# Reshaping a helical minibinder against an avidin family protein

The target was an avidin family protein from Alphaproteobacteria, or possibly one domain of it, and the starting design was a 77-residue minibinder.

Target sequence: MSLIAAILVLAQAGHPVTAGSAWENQSGSVLHIDEVRENGHFHGRYVNNAEGYPCSGVEYRVVGDVFDPLIQFSVVWRSEEETCHSVTGWTGQIEGGRLVTEWRLVRWRDGTVSDFTGESVFERRADGHAE

Starting design: MKKFKGMTLKEVFKELDEEDAQDLKSIIEFFYNAVRYAKRKGKSDEEIEALRKHYKKQLVEFIDEEVAEKLLDFLSR

Predicted starting complex, target first:
Amino acid sequence: MSLIAAILVLAQAGHPVTAGSAWENQSGSVLHIDEVRENGHFHGRYVNNAEGYPCSGVEYRVVGDVFDPLIQFSVVWRSEEETCHSVTGWTGQIEGGRLVTEWRLVRWRDGTVSDFTGESVFERRADGHAE
Amino acid sequence: MKKFKGMTLKEVFKELDEEDAQDLKSIIEFFYNAVRYAKRKGKSDEEIEALRKHYKKQLVEFIDEEVAEKLLDFLSR
């Protein structure tokens, strides 16, 4: 067994949500997975590229959890570059190498809390140097 | 990871830094959502019990097992 094969076996988590992976949804938004703990808790970054929503093109911190085949992650839309008074949570499953999720966005504006829901499917980006 | 022996959930949050507090809050929220998602999707009692065990492992890094069990019971009702 080569060193590279041994490293790949040791890095295999039984699902594709691994550190360094990136996941793009149907709107062009990207979830970057930076760290995944042995217990399934993960951290990363999210870039919103969906039209019609603010806080676009900026990286926001992600906290998430994988319990194969289940996945959740959330964003508080606060950063030094741009802050929206809102939060989004995604809940779903890892299916066929995709993240199939439902999301809920809760927004505070002018004394009112509103919420919006939808669906989002993320596909793993190909690594430029995968292997 | 540190464990706060003999403390209530409220007392633990008072001692945590921002990063750990965010992690603990997320674990609680994720468990709540995961159970409801699993029930809505018709997952078995065994699958729901596995969810409980998964999140208990994360919670006990912050709170006593007895506090975690009570919290998990409350969130799954």

All the structures and outcomes here came from computation, and none was measured at the bench.

The binder laid its second and third helices across a surface made mostly of β-strands. On helix 2, Phe30 rested on the target's Val63, Gly64, Asp65, Gln72 and Phe73. To one side, binder Gln22 hydrogen-bonded to target Arg61, and binder Asp23 to target His41 and His43. To the other, binder Tyr37 covered target Thr91 through Gln93, while binder Arg40 and Lys41 formed salt bridges with target Glu102. From helix 3, His54, Tyr55 and Gln58 all hydrogen-bonded to target Asp65, and binder Ala50 and Leu51 leaned on target Phe67.

Each design was made from the running best, initially this starting design, and compared with it.

## 1. Y37M and H54I

The pairing of Y37M with H54I was computed to be strongly unfavorable. Binder Tyr37 had spread its ring over target Thr91, Gly92 and Gln93, while binder His54 had touched target Phe67 and hydrogen-bonded to Asp65. Methionine lacks a flat ring, and isoleucine's side chain cannot hydrogen-bond. Either loss might have mattered, but the variant could not be placed reliably on the target, so its contacts were unknown.

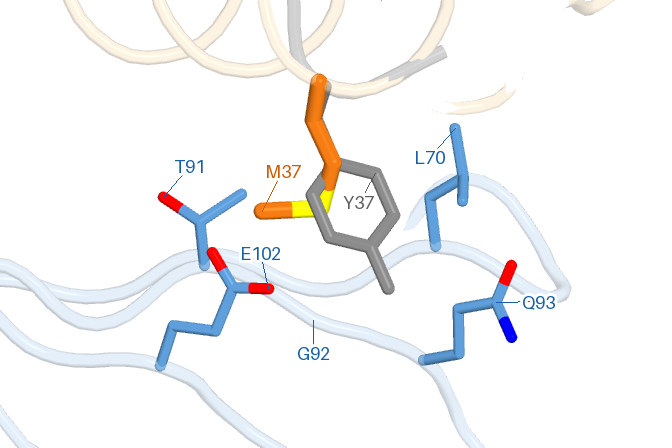
Y37M laid onto the earlier pose, with the old side chain in gray, the new one in orange, and target Leu70, Thr91, Gly92, Gln93 and Glu102 in blue. Dashes in these pictures mark polar contacts in a single prediction; some don't hold up in repeat predictions, and the text doesn't count them.

## 2. E19A and R40L

E19A and R40L, both on helix 2, were computed to be very unfavorable. Binder Glu19 had only grazed target Arg61, whereas binder Arg40 had formed a salt bridge with target Glu102. No trustworthy arrangement of the complex emerged, possibly because both changes removed a charge that complemented its neighbor on the target.

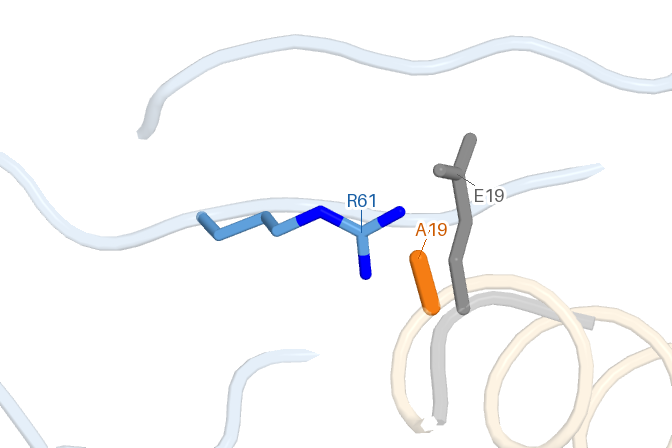
E19A beside target Arg61.

## 3. E19D and Q58R

With E19D and Q58R, the computed effect was heavily unfavorable. Binder Gln58 had hydrogen-bonded to target Asp65 and to the backbone of the target's loop residue Asn39. Arginine might have been too bulky there, while aspartate shortened the binder's reach toward target Arg61. Both ideas remained guesses, since the binder's position became uncertain.

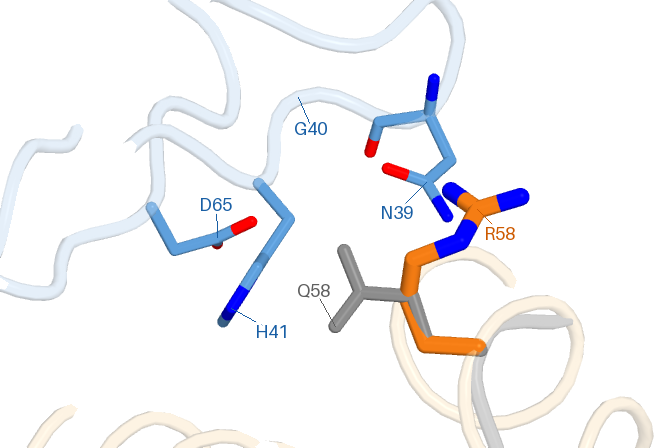
Q58R overlaid on the earlier pose, near target Asn39, Gly40, His41 and Asp65.

## 4. F30W and A34G

F30W together with A34G was computed to be highly unfavorable. Binder Phe30 had fitted across two target strands, and binder Ala34 had brushed target Gln72. The variant had no dependable placement. Tryptophan may have been too large for the site, or glycine, with its flexible backbone, may have loosened helix 2.

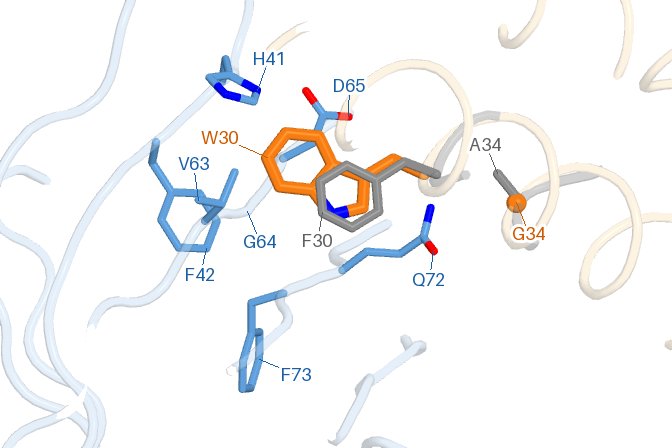
F30W and A34G on the earlier pose, with target residues including Val63, Gly64, Asp65, Gln72 and Phe73.

## 5. Y37F and Q58R

Combining Y37F and Q58R was computed to be sharply unfavorable. Phenylalanine kept the ring that had covered target Thr91 through Gln93, dropping only the hydroxyl, and arginine again replaced the glutamine that had linked target Asn39 and Asp65. The resulting complex was too uncertain to interpret. Q58R was a suspect because design 3 shared it, but neither design tested it alone.

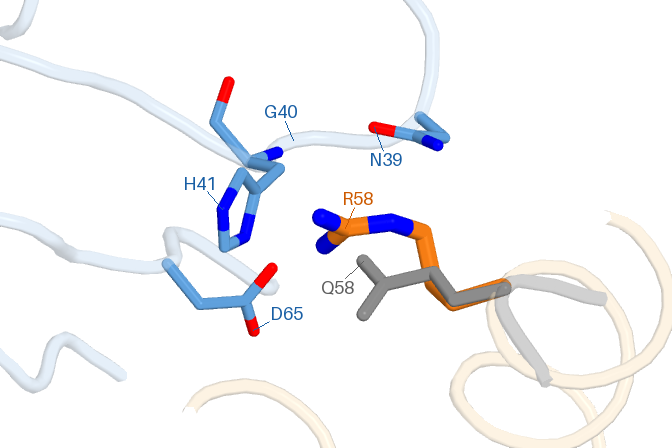
Q58R superimposed on the earlier pose beside target Asn39, Gly40, His41 and Asp65.

## 6. D23A and A34E

The computed outcome for D23A with A34E was strongly unfavorable. Alanine could not supply the hydrogen bonds that binder Asp23 had made to target His41 and His43. Glutamate, meanwhile, added bulk and charge where binder Ala34 had sat close to target Gln72. Either could explain why the prediction settled on no clear position for the binder.

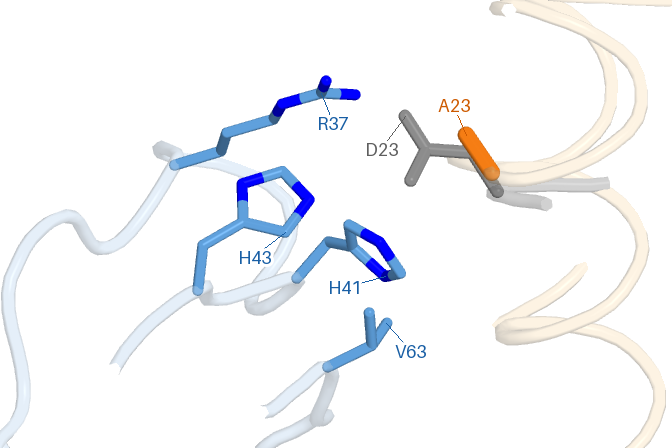
D23A on the earlier pose, with target Arg37, His41, His43 and Val63.

## 7. Y37R and R40D

Y37R and R40D were computed to be unfavorable by a wide margin. The first exchanged the ring over target Gly92 for a flexible, charged chain. The second reversed the charge of a salt-bridge partner of target Glu102. Repulsion between the two acids was plausible, though there was no reliable structure in which to check it.

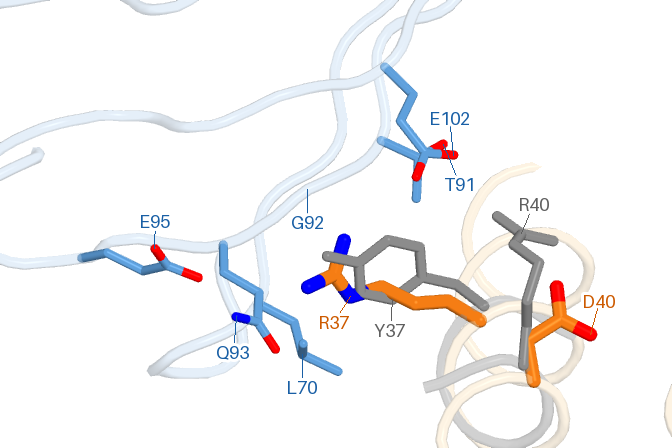
Y37R and R40D laid onto the earlier pose, near target residues including Thr91, Gly92, Gln93, Glu95 and Glu102.

## 8. M1F and F30L

M1F plus F30L had a very unfavorable computed effect. Binder Met1, in a loop, had made only glancing contact with target Arg37, while binder Phe30 had sat at the center of the interface. Leucine probably covered the strands less well than a flat ring, but the new contacts could not be established and M1F could not be ruled out.

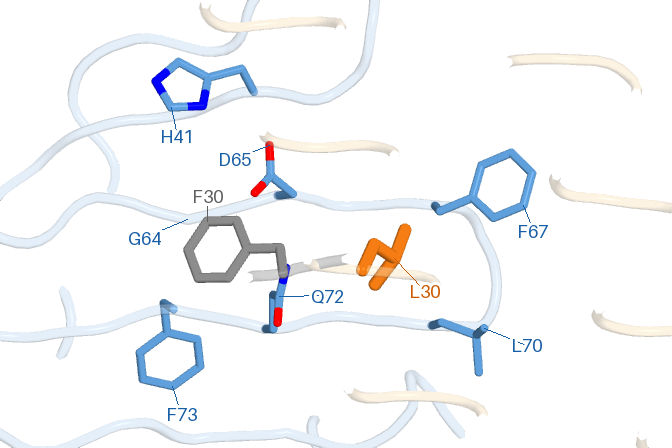
F30L among target residues including Gly64, Asp65, Gln72 and Phe73.

## 9. D23Y and H54M

Making D23Y and H54M together was computed to be highly unfavorable. Both replaced hydrogen-bonding binder residues: Asp23 had engaged target His41 and His43, and binder His54 had engaged target Asp65. A bulky tyrosine and a nonpolar methionine were probably poor substitutes, and the binder's placement was left unresolved.

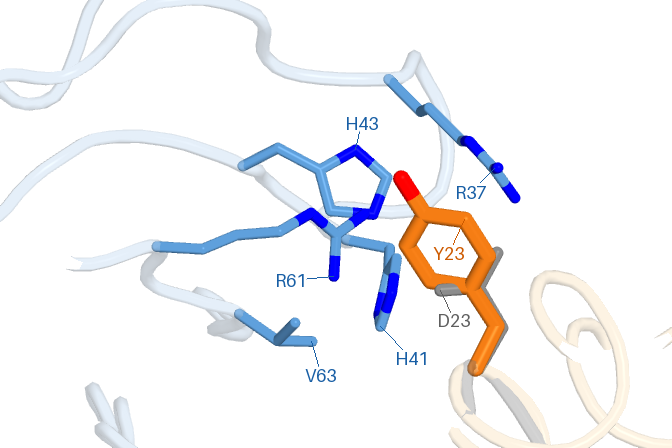
D23Y overlaid on the earlier pose, with target Arg37, His41, His43, Arg61 and Val63.

## 10. I27T and A38M

I27T with A38M was computed to be strongly favorable, and this design became the running best. Binder Ala38 had made no steady contact, but the longer methionine reached target Phe67, a good match for its nonpolar chain. Binder Thr27 only skimmed target His41, as isoleucine had.

Elsewhere, binder Glu19 gained a salt bridge with target Arg61, and binder Ser26 and Tyr37 gained hydrogen bonds to target Ser74 and Gln93, respectively. Binder Ala50 eased away from target Phe67. Better hydrophobic packing by the methionine was an appealing explanation, although the two changes had to share the credit.

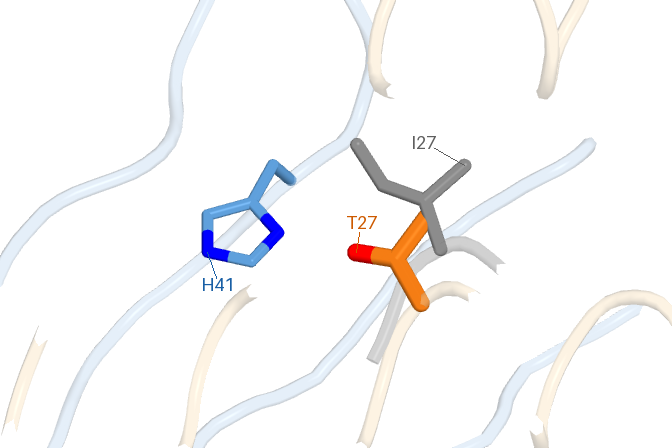
I27T next to target His41.

## 11. Q22R and Y37L

Added to I27T and A38M, the changes Q22R and Y37L were computed to be heavily unfavorable. Binder Gln22 had hydrogen-bonded to target Arg61, where another arginine risked repulsion. Binder Tyr37 had lain against target Leu70 and Gln93, making a hydrogen bond to the latter that leucine could not provide. The prediction offered no convincing fit for the variant.

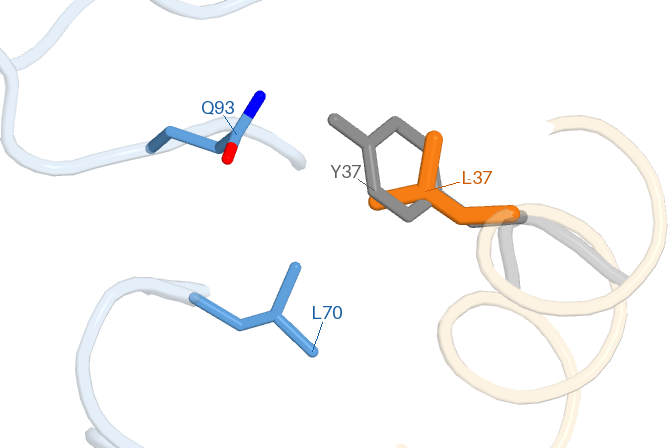
Y37L placed on the earlier pose, beside target Leu70 and Gln93.

## 12. Q22E and A50E

Q22E and A50E were computed to be roughly neutral, so neither was kept. Binder Glu22 turned the hydrogen bond with target Arg61 into a salt bridge and stayed against Val63. Binder Glu50 met target Phe67 more fully than alanine had, although an acid is a poor partner for a nonpolar ring.

Binder Asp23 gained a salt bridge to target Arg37 and a hydrogen bond to His41, but binder Glu18 and Glu19 lost their salt bridges to target Arg78 and Arg61. The gains and losses may have canceled.

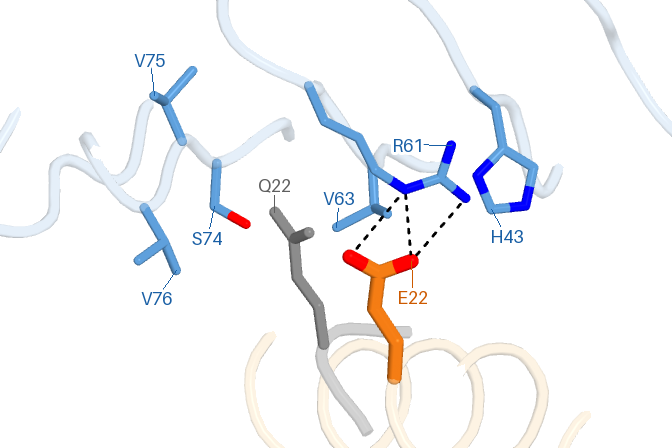
Q22E with target residues including His43, Arg61, Val63 and Val76.

## 13. Q22E and Q58K

Paired with Q58K, Q22E was computed to be favorable, and both joined I27T and A38M in the running best. Binder Glu22 again formed a salt bridge with target Arg61. Binder Lys58 stayed against target Asn39 and traded glutamine's hydrogen bonds for a salt bridge with target Asp65. Among other shifts, binder Lys41 regained its bridge to target Glu102, while binder Glu18 and Asp23 lost theirs to target Arg78 and Arg61.

Each new charge thus faced an opposite one. The contrast with design 12 suggested that lysine helped, that A50E had masked a benefit, or both.

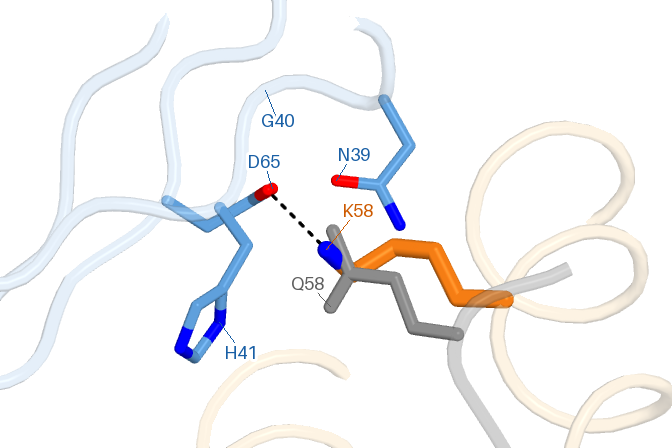
Q58K near target Asn39, Gly40, His41 and Asp65.

## 14. E19D and E22N

E19D with E22N was computed to be sharply unfavorable. Both binder side chains became shorter, and neither kept a lasting contact with the target. Binder position 19 had been marginal, but position 22 gave up its salt bridge with target Arg61 and its contact with Val63, probably the greater cost. Binder Asp23 also lost its hydrogen bond to target His41.

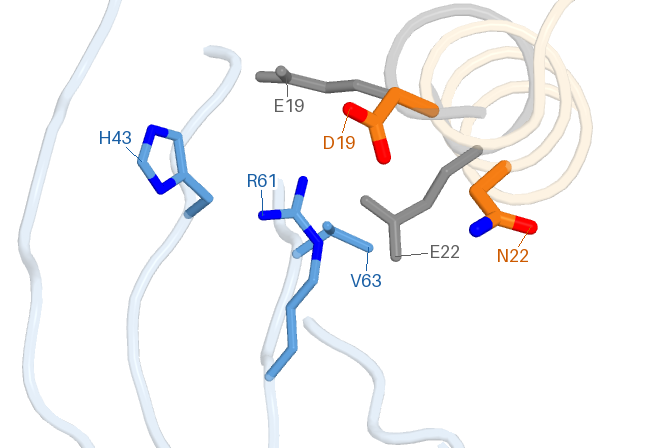
E22N and E19D with target His43, Arg61 and Val63.

## 15. A50V and E61V

On helix 3, A50V and E61V produced a strongly unfavorable computed result. Binder Val50 rested on target Phe67, as alanine had in the running best, and binder Val61 lost only a faint contact with target Asn39. Farther away, binder Phe30 slipped off target Ser74. These modest differences did not readily explain so large a drop.

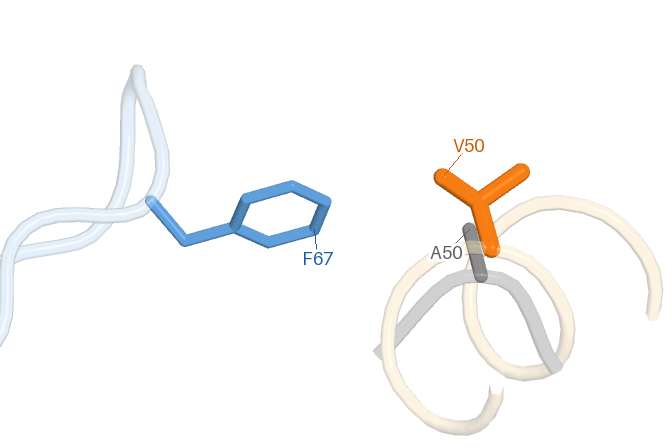
A50V beside target Phe67.

## 16. E22L and R40Q

E22L and R40Q were computed to be very unfavorable. Binder Leu22 still touched target Val63 but had no charge to offer Arg61, and binder Gln40 hardly reached target Glu102, arginine's former partner. Losing a salt bridge toward each end of helix 2 was the likely cause.

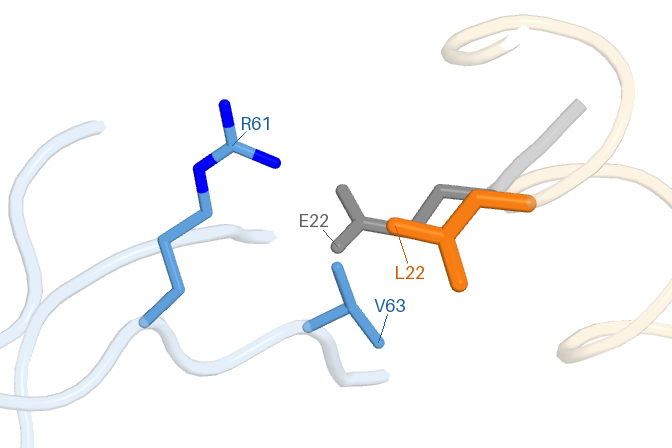
E22L with target Arg61 and Val63.

## 17. E22Y and K58R

For E22Y with K58R, the computed effect was unfavorable. Binder Tyr22 lay against target Val63 and Val76 but forfeited the salt bridge with Arg61. Binder Arg58 left target Asn39 and Asp65 and hydrogen-bonded to His41, bringing its positive charge close to that of target Arg37. Binder Asp23 lost its own bond to target His41. The new contacts apparently did not make up for the poorer charge pairing.

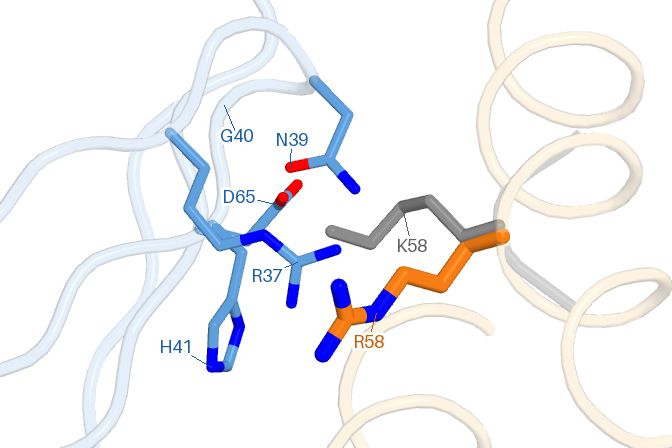
K58R among target Arg37, Asn39, Gly40, His41 and Asp65.

## 18. E19N and E22D

E19N alongside E22D was computed to be unfavorable. Binder Asn19 lost glutamate's light contact with target Arg61. Binder Asp22 kept the negative charge but, one carbon shorter, scarcely reached target Arg61 and no longer met Val63. This suggested that length mattered at that position as well as charge.

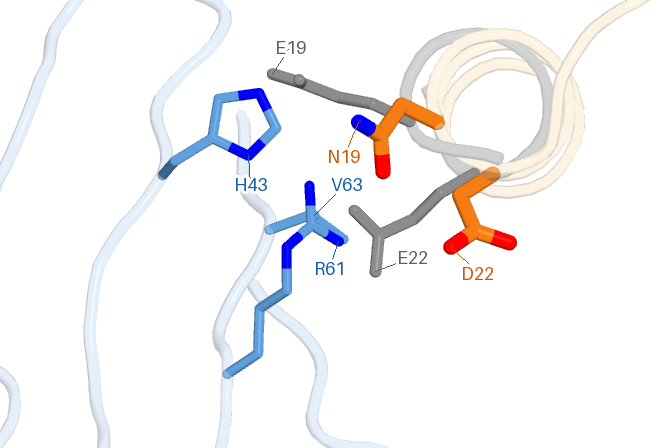
E22D and E19N near target His43, Arg61 and Val63.

## The final design

The overall best was design 13, carrying Q22E, I27T, A38M and Q58K. It was computed to be far more favorable than the start, and its interface was predicted with confidence.

Final sequence: MKKFKGMTLKEVFKELDEEDAEDLKSTIEFFYNAVRYMKRKGKSDEEIEALRKHYKKKLVEFIDEEVAEKLLDFLSR

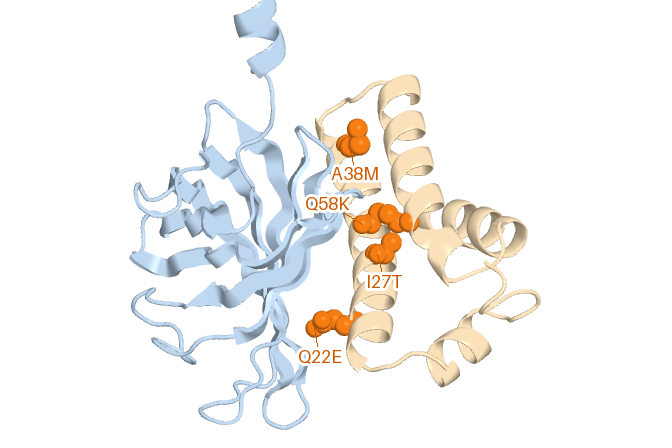
The whole final complex, with the target in pale blue, the binder in pale orange and the side chains that differ from the start as orange spheres.

## What this target wants from a binder

The predictions favored aromatic rings lying on the target's strands, flanked by matched charges. In the final model, binder Phe30 covered the strands around target Gly64 and Phe73, and binder Tyr37 covered the area around target Gly92 while hydrogen-bonding to Gln93. Nonpolar side chains met the neighboring hydrophobic patch, with binder Ala50 and Leu51 on target Phe67 and binder Met38 now on target Leu70.

On the polar side, the favored binder had a long acid, Glu22, for target Arg61, and an aspartate at position 23 for target His41. Binder Arg40 and Lys41 supplied positive charges for target Glu102. Target Asp65 received hydrogen bonds from binder His54 and Tyr55 and a salt bridge from binder Lys58.

Because the changes came in pairs, lessons about single positions remained inferences. Still, every design that replaced binder Asp23, Phe30, Tyr37, Arg40 or His54 fared much worse. The predictions also went against designs with a short, hydrophobic or positive side chain at binder position 22, or with arginine at 58. Keeping a charge did not guarantee keeping a salt bridge: the side chain also needed the length and shape to meet its partner.